The target was lactoylglutathione lyase from Gammaproteobacteria.

Target sequence: MSKLMLRHKAKKIDHVAIAVLDLEQAIGYFSMMGFTLSDRMTTTGAHSAMHSAVMEAGPIKFVLLEGANETSQITRFINEYGPGPQHIAIEVENVESLCKELEKQGLDFSTKTIKGPELIQRFTVRCPNSGVMIEFIERNEEEGFSEQNVEDLFRQLEASDAY

Starting minibinder sequence: GVEIEVLFSEYAELYRPDDNRSLSAAVIRVQEGDEIRYYKLTSLRNAEGKPIRTSEKLVPPEKVPKVIAKLRRIFAAQ

The predicted pose of the binder on its target:
């Protein structure tokens, strides 16, 4: 693998996702520090039920995740590791080409590439040595460029729920 | 109390071979005393009408017309 591809494609840490025991208490905690609640989402599917909140302060973004039932990936994460950082998202210029190269170099992924109208993302497996799961995320700089209809909006909602 | 004004609201059904879905979107203005906030609300429902994903996103006041125009364009193309 060429380390030059990530060096040239990486833009920033987009967000840190934090698995929390109680979402409302966590929102209060971050609000006390001056973060603003900019988005709240609930998913009630059978295996990936969760509540989430986006907390922002300038360029800094945290995504707070609470599992909504016992089978949620977030609940299972907390049962295994306790509450804390669940993944780190790195914004990159081109998720698909980067991840193809990383896969050739032996990096394992826990998801396929997830394509929505405003973002493209892919998650690594959680590394047993570090506990780190990385999300590579590509954001569309021109808002609405690929959002032409209700199907695009539907895919956007699906993509925001991938983890 | 709290006063809510609906600035935009649309609904669409999404045909799926295995399970039809419906998508609703709204932009609301919420006034609590002197404080005014705008939200974009989206809801995805299964064929039984049960919400399976919901989102509530704070919208900066200056972006409200652009958000509504984008949603109107999206739902008009169905």
């Amino acid at each position: 693998m060429s380390k030059l591809m990530l060096r040239h494609k990486a833009k920033k840490i987009d967000h840190v996702a934090i698995a929390v025991l109680d979402l409302e208490q966590a929102i209060g905690y971050f609000s006390m520090m001056g973060f603003t609640l900019s988005d709240r989402m609930t998913t009630t599917g059978a295996h990936s039920a969760m509540h989430s909140a986006v907390m922002e302060a300038g360029p800094i973004k945290f995504v707070l995740l609470e599992g909504a039932n016992e089978t949620s990936q977030i609940t299972r994460f907390i049962n295994e590791y306790g509450p804390g950082p669940q993944h780190i998202a790195i914004e990159v210029e081109n998720v698909e080409s980067l991840c193809k190269e990383l896969e050739k170099q032996g990096l394992d992924f826990s998801t396929k590439t997830i394509k929505g109208p405003e973002l493209i993302q892919r998650f690594t497996v959680r590394c047993p040595n570090s506990g780190v799961m990385i999300e590579f995320i590509e954001r569309n700089e021109e808002e609405g460029f690929s959002e032409q209809n209700v199907e695009d909006l539907f895919r956007q909602l699906e993509a925001s729920d991938a983890y | 109390g709290v006063e809510i004004e609906v600035l935009f609201s649309e609904y669409a059904e999404l045909y799926r071979p295995d399970d039809n879905r419906s998508l609703s979107a709204a932009v609301i203005r919420v006034q609590e005393g002197d404080e005014i906030r705008y939200y974009k609300l989206t809801s995805l429902r299964n064929a039984e009408g049960k919400p399976i994903r919901t989102s509530e996103k704070l919208v900066p006041p200056e972006k409200v017309p652009k958000v509504i125009a984008k949603l109107r364009r999206i739902f008009a193309a169905q």

All structures and outcomes described here are model predictions, so experiments might show different effects on binding.

## Variant 1: position 44

Mutation of leucine 44 to isoleucine, in the binder's third strand, left the ranking about level with the parent, the best design so far. Leu44 had rested against target Phe154, whereas the β-branched isoleucine made no lasting contact. That contact appeared dispensable, but the mutation offered no gain and was not kept.

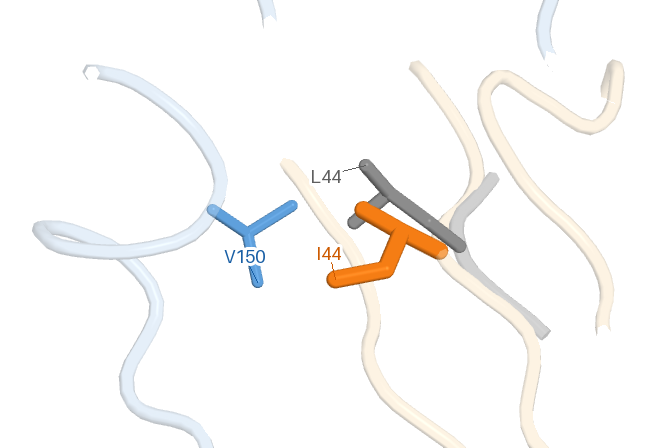
Leucine 44 to isoleucine near target Val150, with the old binder overlaid on the new pose and, as in all close-ups, the old side chain gray, the new one orange and target residues blue. Here and below, any dashes link polar atoms that lie close in one sampled model; a bond that most other predictions lack is treated as absent in the text.

## Variant 2: position 55

Changing serine 55 to glutamine produced a variant that ranked higher. This position lies in the binder's fourth strand, which pairs through backbone hydrogen bonds with the target strand running from Ser38 to Thr44. The short serine had only grazed target Asp39, Arg40 and Met41. Glutamine lay against Asp39 and hydrogen-bonded to it, so its longer reach and amide group probably reinforced the pairing. This variant became the parent.

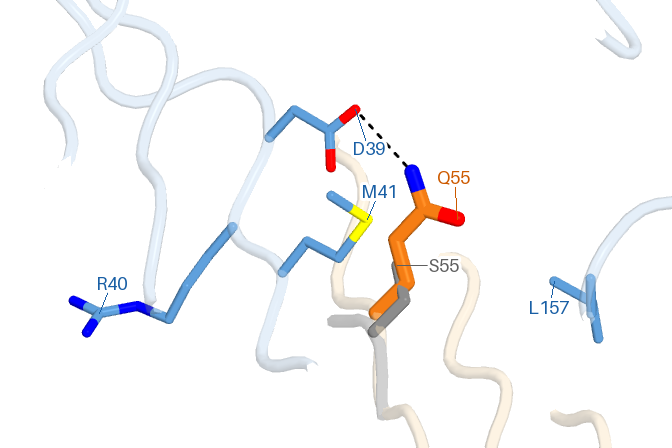
Serine 55 to glutamine, with target Asp39, Arg40, Met41 and Leu157.

## Variant 3: positions 23, 56 and 58

Together, leucine 23 to valine, glutamate 56 to alanine and leucine 58 to arginine were predicted to be severely damaging. In the parent, Leu23 on the second strand touched target Leu153, while Glu56 and Leu58 paired through their backbones with target Arg40 and Ser38. The variant could not be placed reliably on the target, so the loss could not be traced to any one mutation.

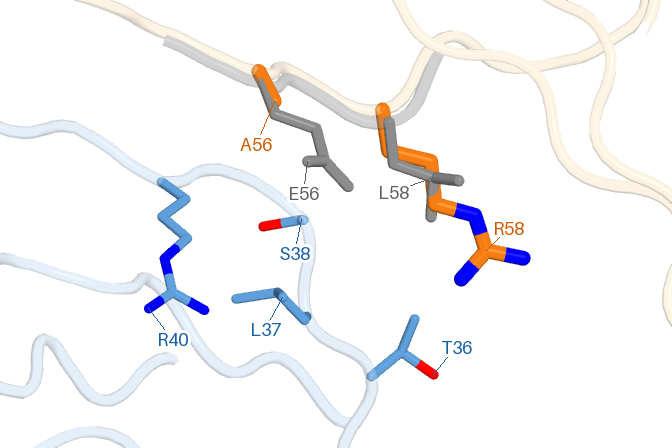
Leucine 58 to arginine and glutamate 56 to alanine, with target Thr36, Leu37, Ser38 and Arg40.

## Variant 4: position 70

Lysine 70 to arginine, in the binder's helix, was predicted to be tolerated, with no clear gain. Lys70 had formed a salt bridge with target Glu147 and a hydrogen bond to the backbone of Gly144. Arginine bridged to target Glu118 instead, and binder Ile74 lost contact with target Leu153. One acidic partner seemed to substitute for another, and the parent was retained.

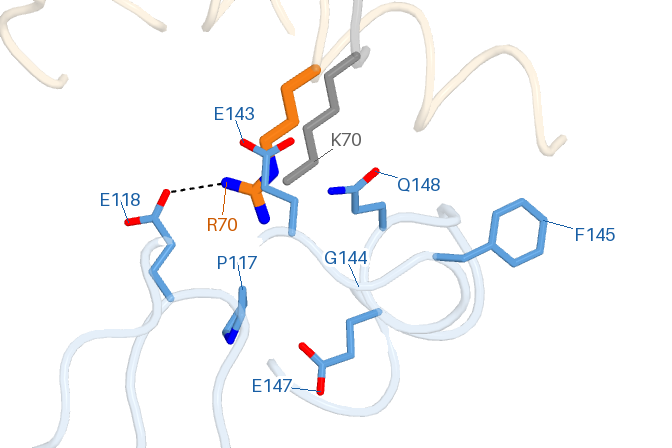
Lysine 70 to arginine, with target residues including Glu118, Gly144 and Glu147.

## Variant 5: position 16

With arginine 16 changed to histidine in the first strand, the binder came out roughly even in the prediction. Histidine preserved the packing against target Phe154 but gave up the salt bridge to Glu158, while binder Leu23 gained contact with target Val150. The salt bridge therefore seemed inessential. The parent stayed unchanged.

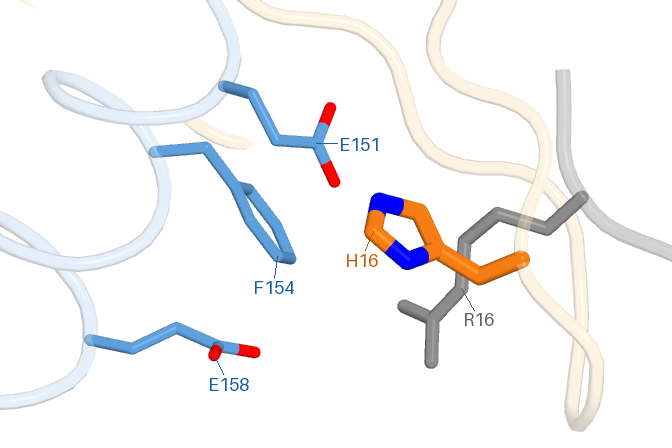
Arginine 16 to histidine, with target Glu151, Phe154 and Glu158.

## Variant 6: positions 14, 52 and 56

A variant combining leucine 14 to aspartate, isoleucine 52 to lysine and glutamate 56 to isoleucine ranked lower. Leu14, in the first strand, had covered Val150 and Phe154 on the target helix, and aspartate held neither. The binder shifted, and its Ala12, Arg16 and Arg21 also lost their packing on these residues.

Lys52 and Ile56 maintained the backbone pairing with target Thr44 and Arg40, and Lys52 added a salt bridge to target Glu151. A carboxylate facing a nonpolar patch was a plausible cause of the decline, although it was not tested alone.

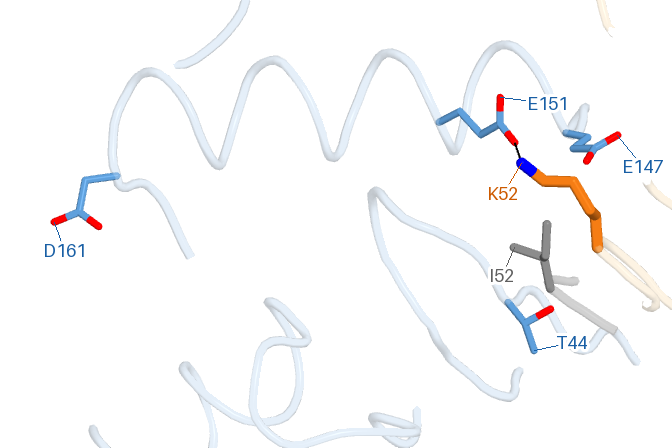
Isoleucine 52 to lysine, with target Thr44, Glu147, Glu151 and Asp161.

## Variant 7: positions 12, 58 and 70

Alanine 12 to serine, leucine 58 to alanine and lysine 70 to tyrosine gave a design that was inferior by the score. Ala58 still paired with target Ser38 and lay against it. However, Ser12 lost the first-strand contact with target Val150, and the uncharged Tyr70 replaced none of the lysine's interactions with target Gly144 and Glu147. Binder Leu14 also slipped off target Val150, and Arg16 and Arg21 off Phe154. The penalty may have reflected these losses combined.

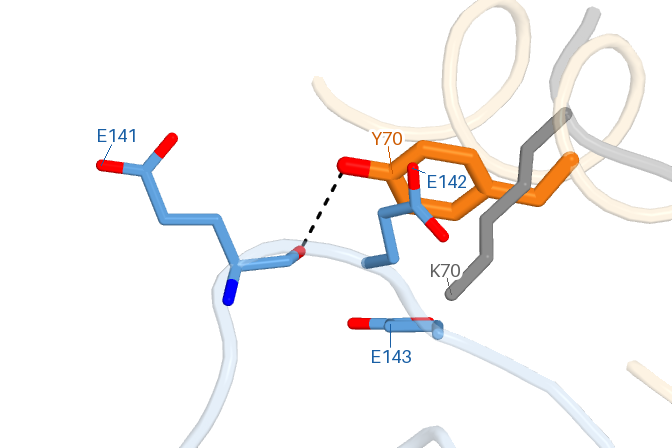
Lysine 70 to tyrosine near target Glu141, Glu142 and Glu143, with the old binder overlaid on the new pose.

## Variant 8: positions 16, 56 and 78

The combination of arginine 16 to alanine, glutamate 56 to arginine and glutamine 78 to histidine came out behind in the prediction. Unlike the earlier histidine, Ala16 no longer reached target Phe154, and it also lacked the bridge to Glu158. His78, at the binder's C-terminus, lost contact with target Val150. Arg56 kept its backbone pairing with target Arg40 but brought like charges close together. Either reduced packing or repulsion could have contributed.

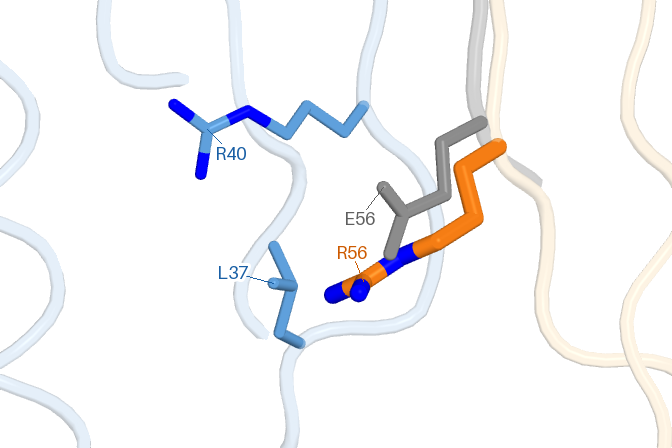
Glutamate 56 to arginine, with target Leu37 and Arg40.

## Variant 9: position 14

Replacing leucine 14 with isoleucine made little difference to the ranking. Isoleucine held on to target Phe154 but not Val150. Binder Ala12 also left Val150, and Lys70 lost its salt bridge to target Glu147. This suggested that Phe154 was the more important partner for position 14. The mutation was not carried forward.

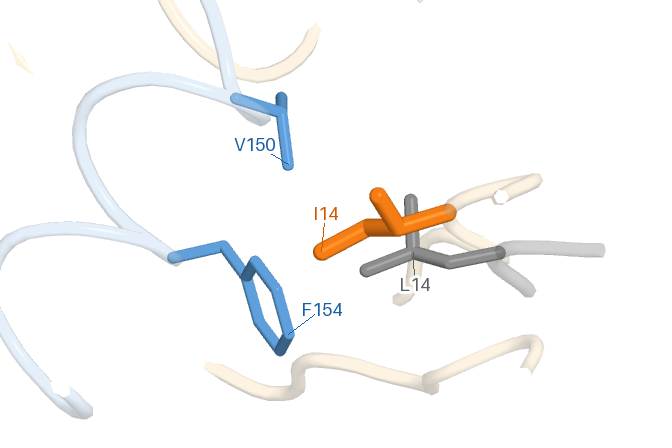
Leucine 14 to isoleucine, with target Val150 and Phe154.

## Variant 10: positions 52, 55 and 58

When isoleucine 52 to lysine, glutamine 55 to histidine and leucine 58 to threonine were combined, the design ranked far lower. All three lay in the pairing strand, where the parent residues had engaged target Thr44, Asp39 and Ser38, respectively. No dependable model of the complex emerged. Losing the glutamine's hydrogen bond to Asp39 may have mattered, but its effect could not be separated from the others.

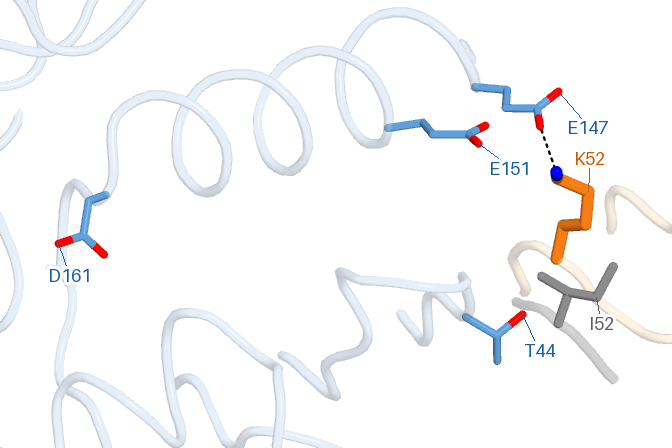
Isoleucine 52 to lysine, with target Thr44, Glu147, Glu151 and Asp161.

## Variant 11: positions 55, 57 and 74

Glutamine 55 to aspartate, lysine 57 to leucine and isoleucine 74 to threonine put the binder far behind in the prediction. Gln55 and Lys57 had both contacted target Asp39, while Ile74, in the binder's helix, had lain against target Glu147, Asn149, Val150 and Leu153. Adding a negative charge beside Asp39 while removing a positive one would be expected to be unfavorable. The binding mode was too uncertain to confirm this explanation.

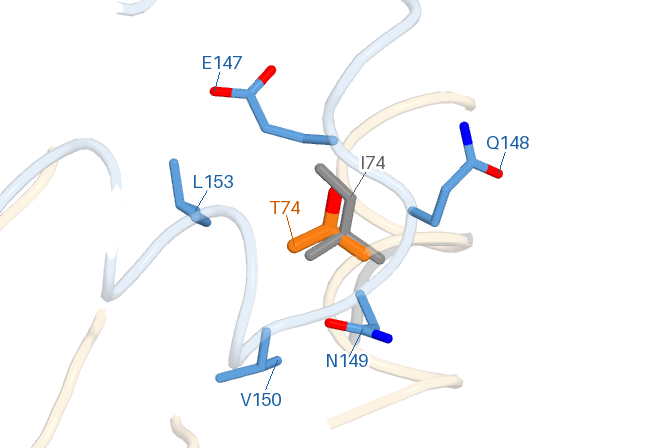
Isoleucine 74 to threonine, overlaid on the parent's pose, with target Glu147, Gln148, Asn149, Val150 and Leu153.

## Variant 12: positions 14, 52 and 55

The variant carrying leucine 14 to phenylalanine, isoleucine 52 to leucine and glutamine 55 to methionine was markedly inferior by the score. Its position on the target was unresolved, leaving the cause open. Methionine is similar to glutamine in length but lacks the amide that had bonded to target Asp39. Phenylalanine added bulk where leucine had met target Val150 and Phe154, and Leu52 removed a strand-favoring β-branch opposite target Thr44.

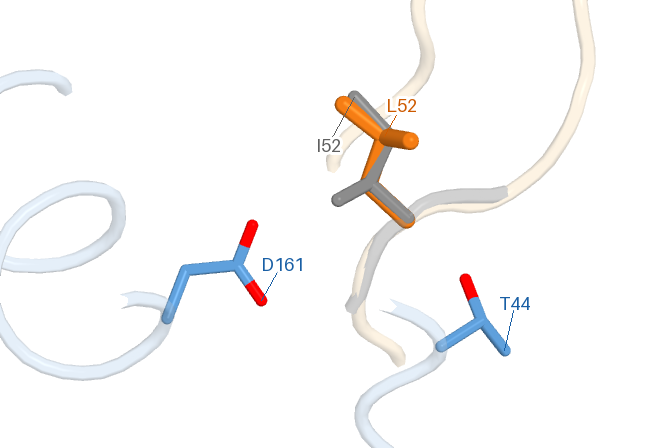
Isoleucine 52 to leucine, overlaid on the parent's pose, with target Thr44 and Asp161.

## Variant 13: positions 12, 14 and 74

Alanine 12 to glycine, leucine 14 to methionine and isoleucine 74 to methionine were together predicted to be neutral. None of the new residues retained contact with target Val150, but Met14 still met target Phe154, and Met74 lay against target Gln148 and Leu153. Binder Arg21 gained a salt bridge to target Glu158 as Lys70 lost its own to Glu147. Flexible nonpolar side chains apparently sufficed at positions 14 and 74, but the parent was not displaced.

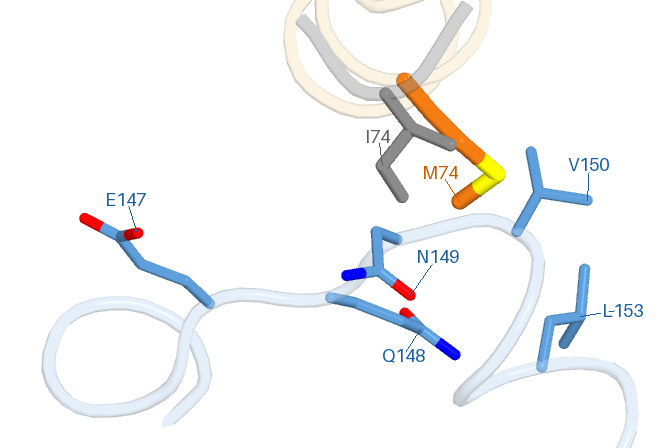
Isoleucine 74 to methionine, with target Glu147, Gln148, Asn149, Val150 and Leu153.

## Variant 14: positions 23, 51 and 74

With leucine 23 to isoleucine, proline 51 to serine and isoleucine 74 to glutamine, the design ranked about the same. Ser51, in the loop before the pairing strand, made a backbone hydrogen bond to target Thr44, which proline had only brushed. Ile23 lost target Leu153, Gln74 found no stable partner, and the binder's first strand shed packing on target Val150 and Phe154. The contacts did not readily explain why these losses cost so little. The parent was kept.

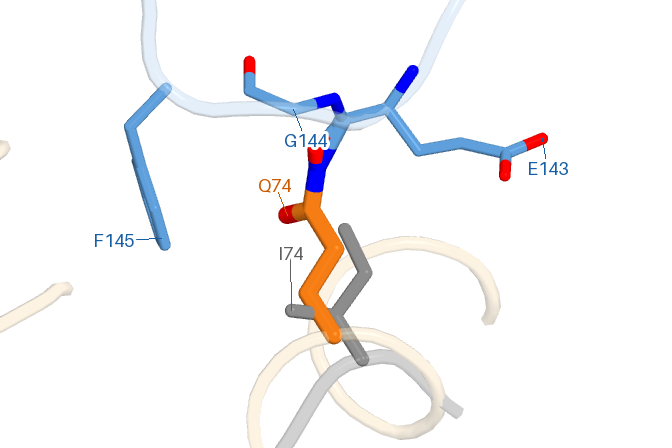
Isoleucine 74 to glutamine near target Glu143, Gly144 and Phe145, with the old binder overlaid on the new pose.

## Variant 15: positions 16, 57 and 75

Mutating arginine 16 to phenylalanine, lysine 57 to asparagine and phenylalanine 75 to tryptophan was predicted to be damaging. The binder moved, so that Phe16 only skimmed target Gln148 instead of lying on Phe154. Asn57 scarcely reached target Asp39, and Trp75, in the helix, lost target Val150. Binder Ala12 and Leu14 also left the target helix, although Lys70 gained a salt bridge to target Glu118. The larger rings may have fitted poorly, but the shortened side chain at position 57 could also have contributed.

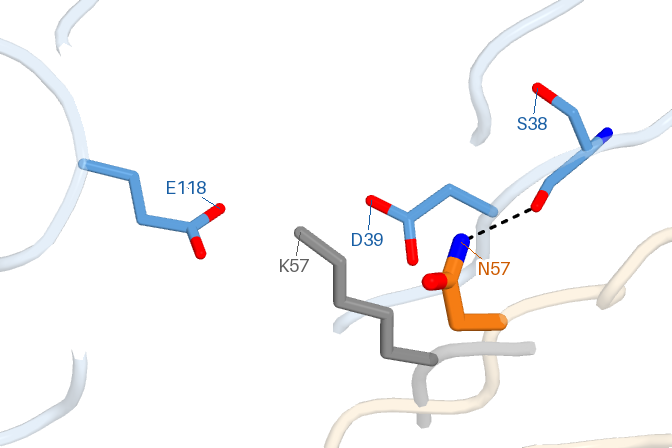
Lysine 57 to asparagine, with target Ser38, Asp39 and Glu118.

## Variant 16: positions 21, 53 and 70

Arginine 21 to tyrosine, arginine 53 to leucine and lysine 70 to arginine together came out ahead in the prediction. Tyr21, in the second strand, maintained contact with target Phe154, now through an aromatic ring. In the pairing strand, Arg53 had touched target Met41, Leu157 and Ser160 and hydrogen-bonded to the Ser160 backbone, whereas Leu53 settled against Thr43 and Leu157. Arg70 rested on target Gln148 instead of Glu147.

Elsewhere, binder Thr42 gained contact with target Leu153, Ala12 left target Val150, and Arg16 switched its salt bridge from target Glu158 to Glu151. Because Arg70 alone had been neutral, the gain probably came from less polar packing at position 21, position 53 or both. The new parent carried all three mutations along with Gln55.

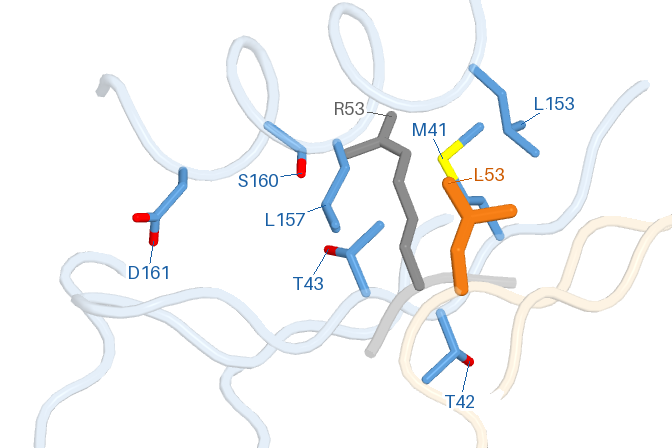
Arginine 53 to leucine, with target residues including Met41, Thr43, Leu157 and Ser160.

## Variant 17: positions 20, 42 and 43

The set of asparagine 20 to aspartate, threonine 42 to isoleucine and serine 43 to valine was superior by the score. In the third strand, Ile42 kept the threonine's contact with target Leu153 while replacing a hydroxyl with hydrocarbon, a plausible better match for leucine. Binder positions 20 and 43 had no persistent target contact before or after, although valine may have stabilized its strand. The individual contributions remained unresolved, and all three mutations were kept.

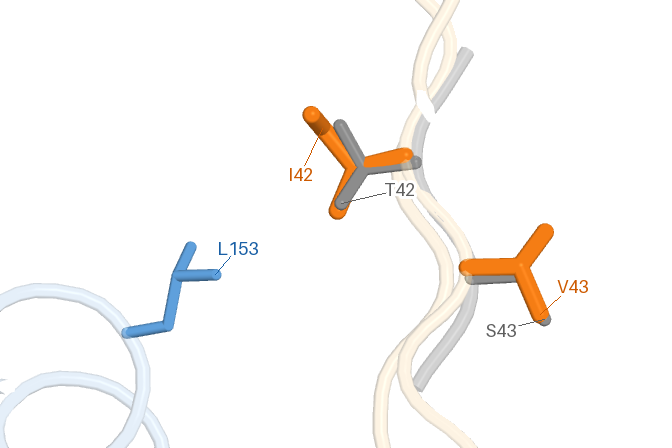
Threonine 42 to isoleucine and serine 43 to valine, with target Leu153.

## The resulting design

Variant 17 was the best design overall. It ranked far higher than the starting binder and had a confidently predicted interface. It differed from the start at Asp20, Tyr21, Ile42, Val43, Leu53, Gln55 and Arg70.

Final sequence: GVEIEVLFSEYAELYRPDDDYSLSAAVIRVQEGDEIRYYKLIVLRNAEGKPILTQEKLVPPEKVPKVIARLRRIFAAQ

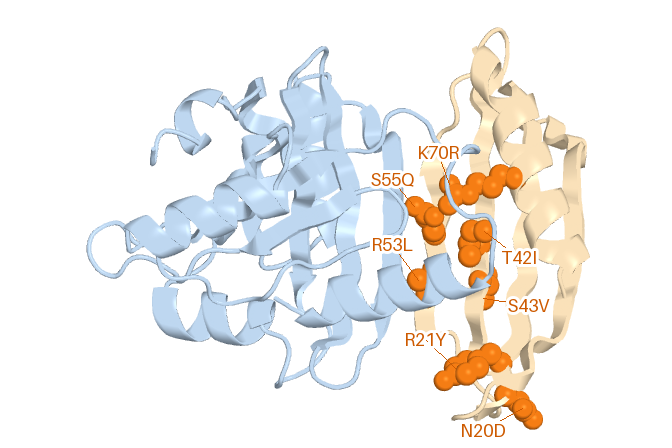
The final complex, with the target pale blue, the binder pale orange and side chains that differ from the start shown as orange spheres.

The predictions favored a binder strand that paired with the target, through backbone bonds from binder positions 52, 54, 56 and 58 to target Thr44, Thr42, Arg40 and Ser38. Glutamine at position 55, hydrogen-bonded to target Asp39 with binder Lys57 alongside, was the only mutation shown to be advantageous by itself.

They also favored largely nonpolar cover for the target helix: binder Leu14, Tyr21 and Leu44, joined by Arg16, on Phe154; Leu23 and Ile42 on Leu153; and Ile52 and Leu53 on Leu157. Contacts with target Val150 and individual salt bridges were more expendable, and binder positions 70 and 74 accepted some variation.

Changes to avoid, as far as the predictions could show, included an acidic side chain facing target Phe154 or Asp39 and added bulk that might displace the binder from the target helix. Every variant that replaced binder Gln55, Glu56, Lys57 or Leu58 also ranked lower. These cautions all came from combined mutations, so they were less certain for any single residue.